# Fitting a nanobody to a helical patch of an AAA protein

A tryptophan sits in a loop beside a patch of helices, its broad ring neighbored by aliphatic and charged side chains. This was the binding site on the target, an AAA domain-containing protein from Actinomycetes.

Target: MITIVSGIPGAGKTTVSRLLADGWPRSVHLEGDRIGAEFIVRGLLQPGDEPVEESEAQLVLRRRNTALLADSFGSAGFEVVVDDVILWPGGLRLYLDLLPSRPIRFVVLAPQLDVVAQRDAGRSKHVFEQWRHLNDQLLRWTDQPGLRLDTSGLNAETTVRIIRQRWDEALIAS

Starting nanobody: QVQLQESGGGLVQAGGSLRLSCAASGSIRSILYYGWYRQAPGKQREFVAISAPGFTRYAGSVKGRFTISRDNAKNTVYLQMNSLEPEDTAVYYCNVNTREDSYWGQGTQVTVSA

Folding the sequences together gives this model.
Amino acid sequence: MITIVSGIPGAGKTTVSRLLADGWPRSVHLEGDRIGAEFIVRGLLQPGDEPVEESEAQLVLRRRNTALLADSFGSAGFEVVVDDVILWPGGLRLYLDLLPSRPIRFVVLAPQLDVVAQRDAGRSKHVFEQWRHLNDQLLRWTDQPGLRLDTSGLNAETTVRIIRQRWDEALIAS
Amino acid sequence: QVQLQESGGGLVQAGGSLRLSCAASGSIRSILYYGWYRQAPGKQREFVAISAPGFTRYAGSVKGRFTISRDNAKNTVYLQMNSLEPEDTAVYYCNVNTREDSYWGQGTQVTVSA
Repeated sequence: MITIVSGIPGAGKTTVSRLLADGWPRSVHLEGDRIGAEFIVRGLLQPGDEPVEESEAQLVLRRRNTALLADSFGSAGFEVVVDDVILWPGGLRLYLDLLPSRPIRFVVLAPQLDVVAQRDAGRSKHVFEQWRHLNDQLLRWTDQPGLRLDTSGLNAETTVRIIRQRWDEALIAS
Repeated sequence: QVQLQESGGGLVQAGGSLRLSCAASGSIRSILYYGWYRQAPGKQREFVAISAPGFTRYAGSVKGRFTISRDNAKNTVYLQMNSLEPEDTAVYYCNVNTREDSYWGQGTQVTVSA
């Protein structure tokens, strides 16, 4: 079984994903952005870096490699939690096209932007405006499948409990 | 805003070939990957092919007969369909995926007569 946890940077995806995975006796947490970077010694580009063709190719490659690992562990009987920044349909579609494993669950952590900003005091105005842009794009994704949670008033443990309580709503492919 | 223009569909006899094209235009910064899907009457839309950087994938039913390709300078994806069978009869949809969104064409009809 595969669970994908998304949200803007600073939304708590890694912490929530680790705690969610800790709830099973045989489980894996895959940090999508680390999997791509773990093996590239030179020439690593972040999404949006120049040259754009290479940075986008590395994003696709990172997601392909994440899907291959998730499928391998899932086929071996592990519960798999993937975290990644998936804020619009194209990112989710790539995972759906690459993952043969079923079922797939999708959860988006969507705390209010001012809560995210306060957690990270000292963040520059430019970084905050970038997160605002990403948050606005997420809010425009009104037909997002799966589960979306406003986590503004929640700690990670409570968030995981709510995900478990609303488990069936997260199902996007069986 | 991204607009998709599909072309190249039509009627062909079994064993024949067609080449589909899908040109993307508008405010396109970068395309992550292209896809082709199809929908036969009374059936769900099904996967046909993906073209991504360094990677292609085909549905088992078309592998060896269909070839996906791209022209990045024109923001265009192609589907070369050889050895067509009546079971390939469907509306074929182009799918264009950016980091920001997923776009679908209006579809082009392919009809393969026995």

Numbering runs sequentially along each chain, not by an antibody scheme. All structures and binding effects here were computed, and none has been tested experimentally. Each step changed the working design, the best nanobody so far.

## CDR1 and the edge of the tryptophan loop

The first step combined Ser30Gly and Leu32Asp in CDR1 with Pro53Ile in CDR2, and predicted binding fell. The binder's Leu32 had rested against the target's Glu56, Leu59 and Val60, and Pro53 against the target's Ala57. The variant could not be placed reliably. An aspartate plausibly suits neither a greasy surface nor a neighboring glutamate, though any of the three changes could have contributed.

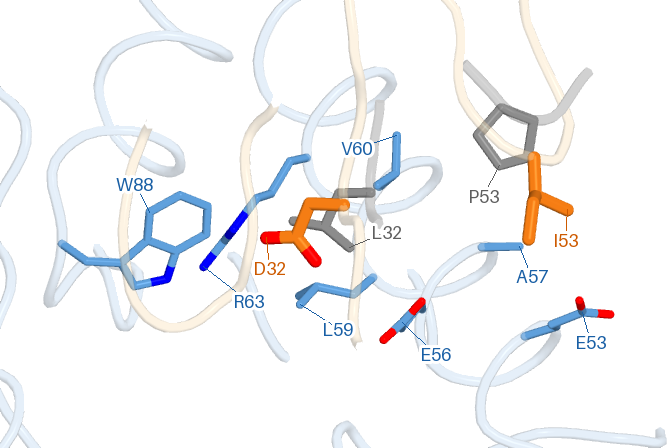
Leu32Asp and Pro53Ile near the target's Glu56, Ala57, Leu59 and Val60, with old side chains gray, new ones orange and target residues blue. In every panel, a dashed line is a polar contact in that particular model; some don't hold up in repeat predictions, and the text doesn't count them.

Glu100Gln, in CDR3, was about neutral for predicted affinity and was not kept. Both side chains only grazed the target's Trp88 and Gln137, so the charge seemed to matter little.

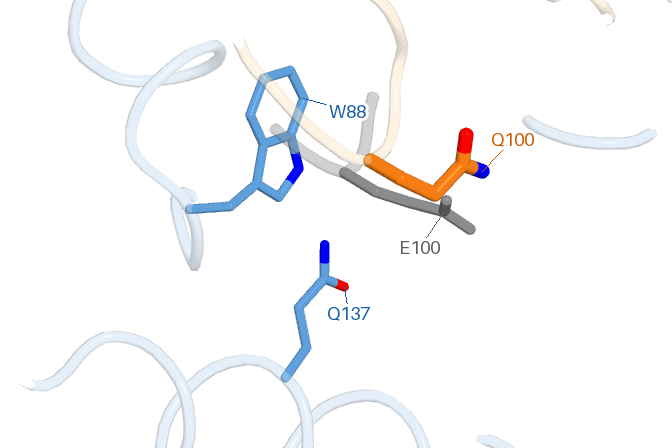
Glu100Gln beside the target's Trp88 and Gln137.

Ser30Asn, Leu32Tyr and Ala52Thr together were a probable impairment. The binder's Ser30 and Ala52 had made only glancing contact, while Leu32 was well seated. Tyrosine may have been too large for that seat, but the model gave no dependable complex to check.

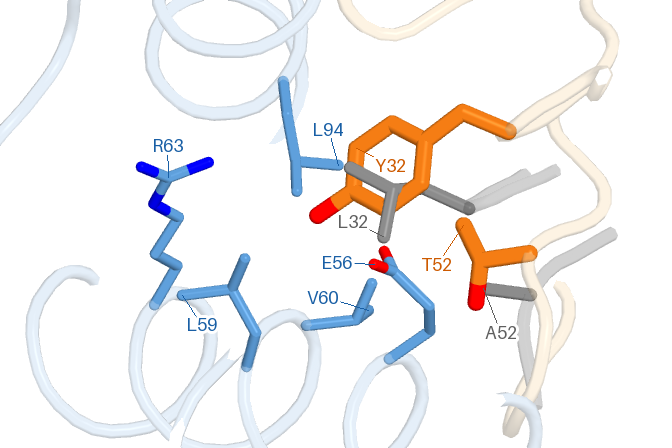
Leu32Tyr and Ala52Thr near the target's Glu56, Leu59 and Val60.

Leu32Arg, tested alone, came out as a predicted loss. Arginine might have paired with the target's Glu56, yet no convincing binding arrangement emerged. A long, charged chain was probably a poor replacement for compact packing against the target's Leu59 and Val60.

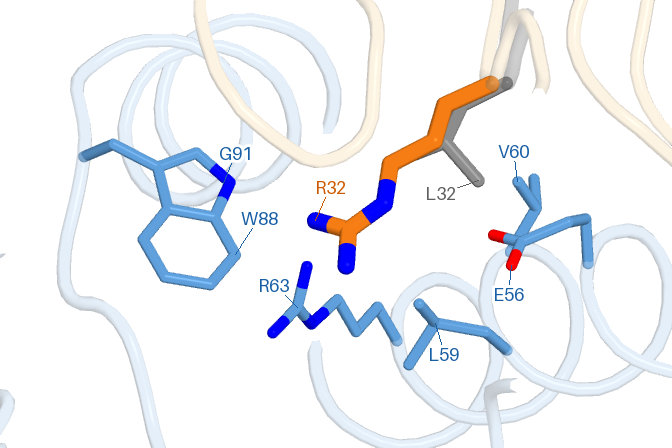
Leu32Arg, overlaid on the earlier pose, near the target's Glu56, Leu59, Val60 and Arg63.

Leu32His with Glu100Pro greatly enhanced predicted affinity and became the working design. The histidine kept contact with the target's Leu59 and Val60, reached Trp88 and hydrogen-bonded to Glu56. The proline settled against the target's Trp88 and Gln137, and may have stiffened CDR3. Both offered compact rings to the tryptophan, apparently outweighing a lost hydrogen bond between it and the backbone of the binder's Arg99. Neither change could be credited alone.

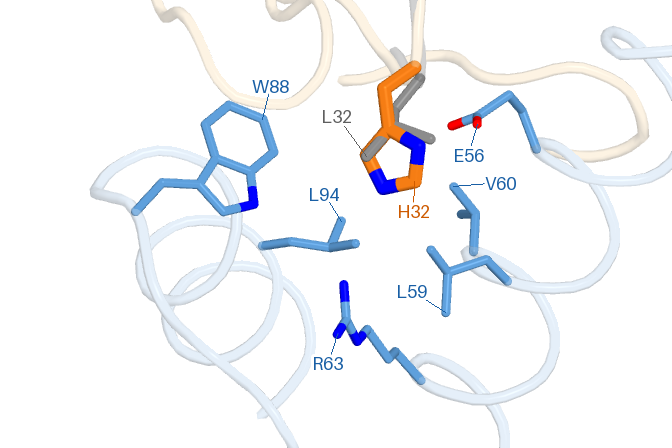
Leu32His among the target's Glu56, Leu59, Val60 and Trp88.

## The target's Gly90 to Leu94 stretch and its neighbors

Tyr33Phe, in CDR1, was a probable setback. The tyrosine had hydrogen-bonded to the backbone of the target's Gly90 and Leu94. Phenylalanine still lay against both, and against Arg93, but had no hydroxyl to offer. A bulky ring here seemingly needed those bonds to earn its place.

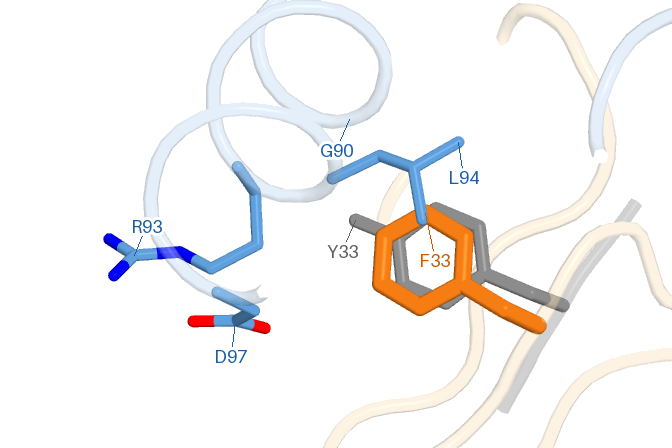
Tyr33Phe beside the target's Gly90, Arg93 and Leu94.

Asn95Ile and Arg99Tyr, both in CDR3, brought a large loss in predicted binding. The binder's Asn95 had hardly met the target, but Arg99 had formed a salt bridge with the target's Glu56 while lying against Leu59 and Trp88. Losing that charge pair was the likelier cause, although the variant's placement was too uncertain to tell.

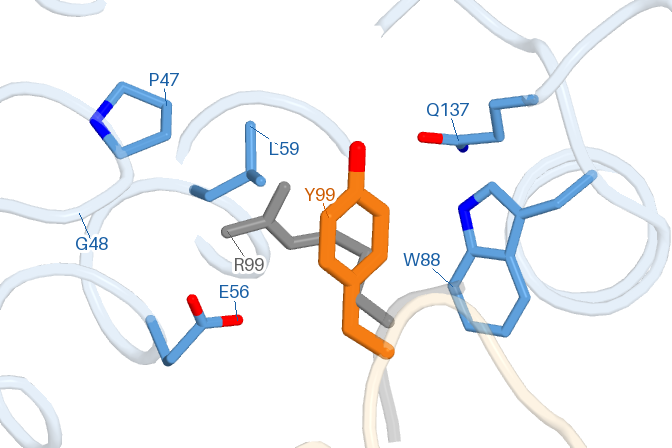
Arg99Tyr, overlaid on the earlier pose, near the target's Glu56, Leu59 and Trp88.

Tyr58Glu with Asn97Leu sharply reduced predicted affinity. Position 58, in CDR2, had no stable contact before or after. In CDR3, leucine touched the target's Trp88, Gly90 and Arg93 but gave up asparagine's hydrogen bond to Arg93. The binder's His32 also came away from the target's Leu59 and Val60. Extra hydrophobic contact apparently could not replace a polar link.

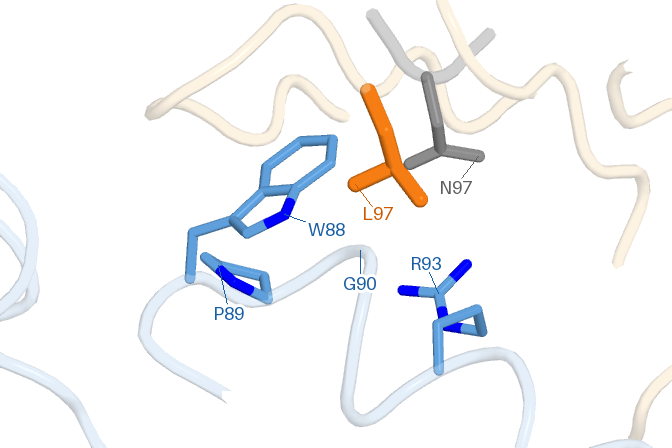
Asn97Leu beside the target's Trp88, Gly90 and Arg93.

Tyr33Val, Pro53Gly and Thr98Asp were a probable improvement, and all three were carried forward. Valine traded tyrosine's hydrogen bonds for hydrophobic contact with the target's Val60 and Leu94. Where proline had touched the target's Ala57, the glycine backbone hydrogen-bonded to Arg64. The binder's Asp98 found no lasting partner, and His32 moved its hydrogen bond from the target's Glu56 to the backbone of Glu53. Smaller side chains may have let the loops settle differently.

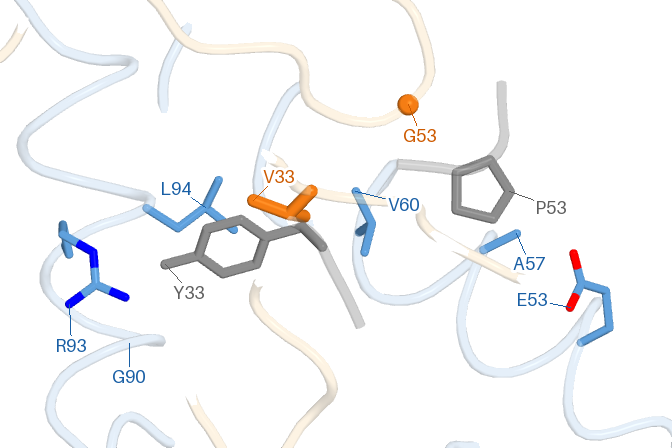
Tyr33Val and Pro53Gly near the target's Ala57, Val60 and Leu94.

Reverting with His32Leu gave predicted parity, so histidine stayed. Leucine lost the bond to the target's Glu53 backbone but covered the same Glu56, Ala57 and Val60. In this setting, fit seemed more important than the hydrogen bond.

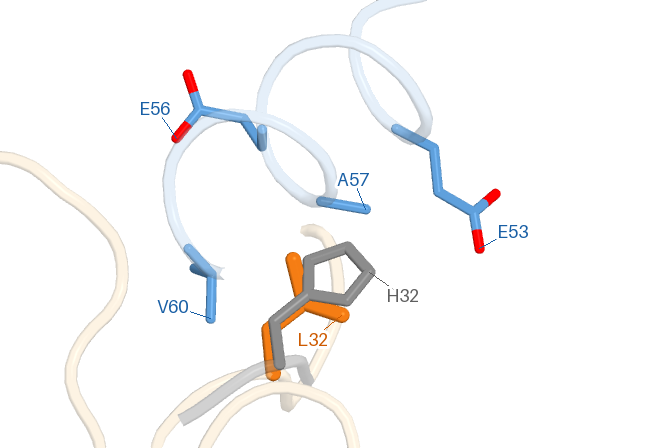
His32Leu against the target's Glu53, Glu56, Ala57 and Val60.

## CDR2 and the target's Asp97

Gly53Tyr and Arg57Met, both in CDR2, greatly weakened predicted binding and left no trustworthy complex. The binder's Arg57 had hydrogen-bonded to the backbone of the target's Asp97 and leaned on its Leu98 and Pro100. Methionine cannot donate that bond, and tyrosine may have crowded the spot where glycine approached the target's Arg64.

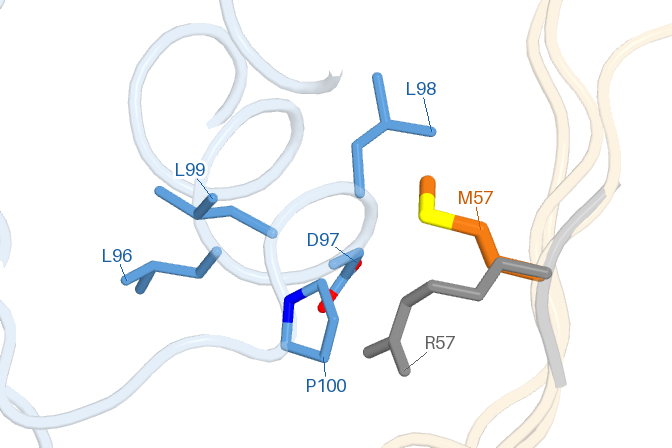
Arg57Met, overlaid on the earlier pose, near the target's Asp97, Leu98 and Pro100.

Phe55Tyr with Pro100Gly was a probable major impairment. Tyrosine touched the same target residues as phenylalanine: Arg64, Leu68 and Leu98. Glycine gained a backbone hydrogen bond with the target's Gly90, but the binder's Arg99 left the target's Leu59 and Trp88, and the binder's Asp98 came close to the like-charged target Glu56. This suggested a loosened CDR3, without clearing the tyrosine of blame.

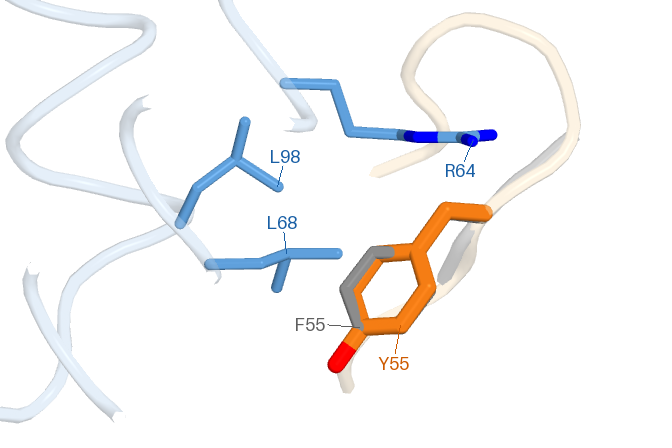
Phe55Tyr against the target's Arg64, Leu68 and Leu98.

Ser30Ala, Arg57Asp and Asp101Thr produced a steep predicted loss, and the variant could not be positioned with confidence. The binder's Ser30 and Asp101 had been peripheral. Arg57Asp was the natural suspect, since it removed a hydrogen-bond donor and put negative charge near the target's Asp97.

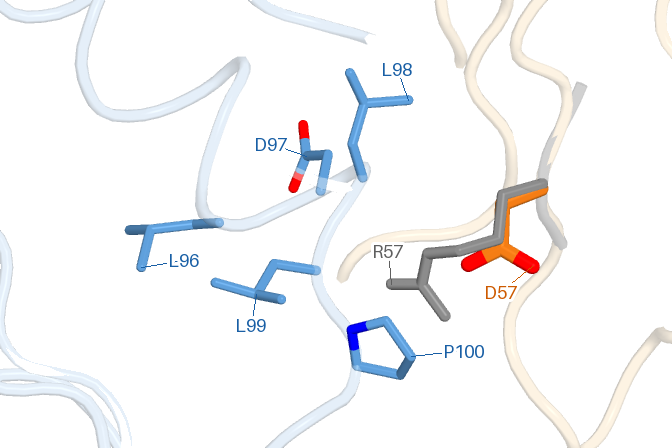
Arg57Asp, overlaid on the earlier pose, near the target's Asp97, Leu98 and Pro100.

Tyr58Glu, this time alone, enhanced predicted affinity and joined the working design. Neither side chain held any steady contact with the target, so direct contacts did not explain the gain. Elsewhere, the binder's Arg29 and Ser30 closed on the target's Glu56, while Gly53 lost its bond to the target's Arg64. The result pointed to Asn97Leu as the earlier problem, though the background had since changed.

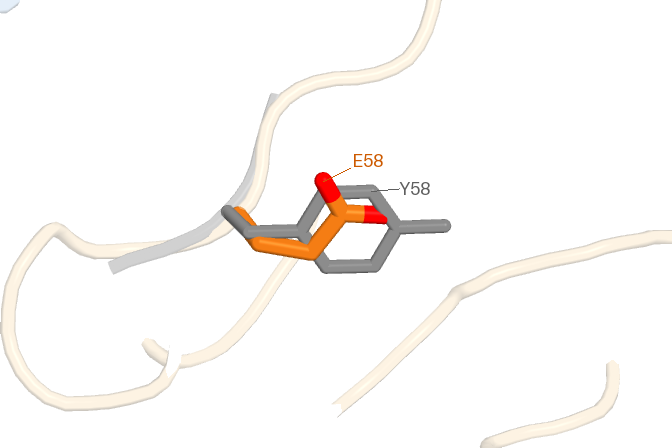
Tyr58Glu, with no target residue close enough to be drawn.

## CDR1 and the target's Glu56

Arg29Ser with Val33Tyr was probably a large impairment. Arginine had formed a salt bridge with the target's Glu56, whereas serine merely brushed Val52. Tyrosine hydrogen-bonded to the target's Asp97 but lost valine's contact with Val60, and the binder's Phe55 slipped off the target's Leu68. The missing charge pair and the restored bulk could both have hurt.

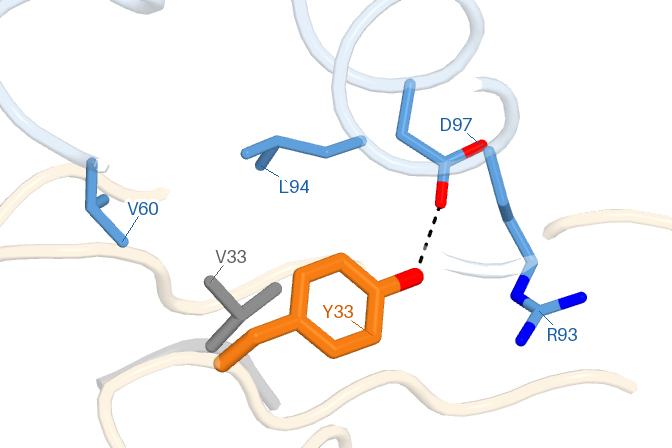
Val33Tyr among the target's Val60, Leu94 and Asp97.

## The whole interface

The best design overall carried Leu32His, Tyr33Val, Pro53Gly, Tyr58Glu, Thr98Asp and Glu100Pro. It was predicted to bind far better than the start, with a confidently modeled interface.

Final nanobody: QVQLQESGGGLVQAGGSLRLSCAASGSIRSIHVYGWYRQAPGKQREFVAISAGGFTREAGSVKGRFTISRDNAKNTVYLQMNSLEPEDTAVYYCNVNDRPDSYWGQGTQVTVSA

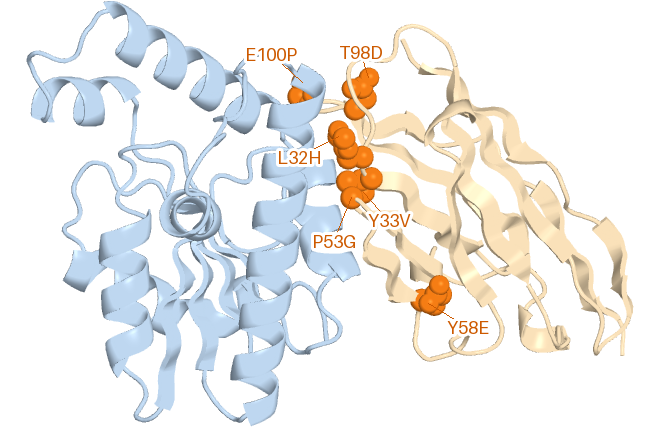
The final complex, with the target pale blue, the binder pale orange and side chains that differ from the start as orange spheres.

The predictions favored positive charge around the target's Glu56, supplied by the binder's Arg29 and Arg99. They also favored hydrogen-bond donors at the target's Asp97, supplied by Arg57 and framework Tyr37. Between these acidic anchors, the target's Val60 and Leu94 suited compact side chains, with histidine or leucine at binder position 32 and valine at 33. The binder's Phe55 covered the target's Leu68 and Leu98. Near the target's Trp88, the favored CDR3 held a polar Asn97 and a rigid Pro100, while CDR2 did well with glycine at 53 and, for unclear reasons, glutamate at 58.

The clearest things to avoid were arginine at binder position 32 and phenylalanine in place of Tyr33. Evidence from combined changes also argued against removing the anchoring arginines, putting acids beside the target's carboxylates, adding bulk at 53, and using leucine at 97 or glycine at 100.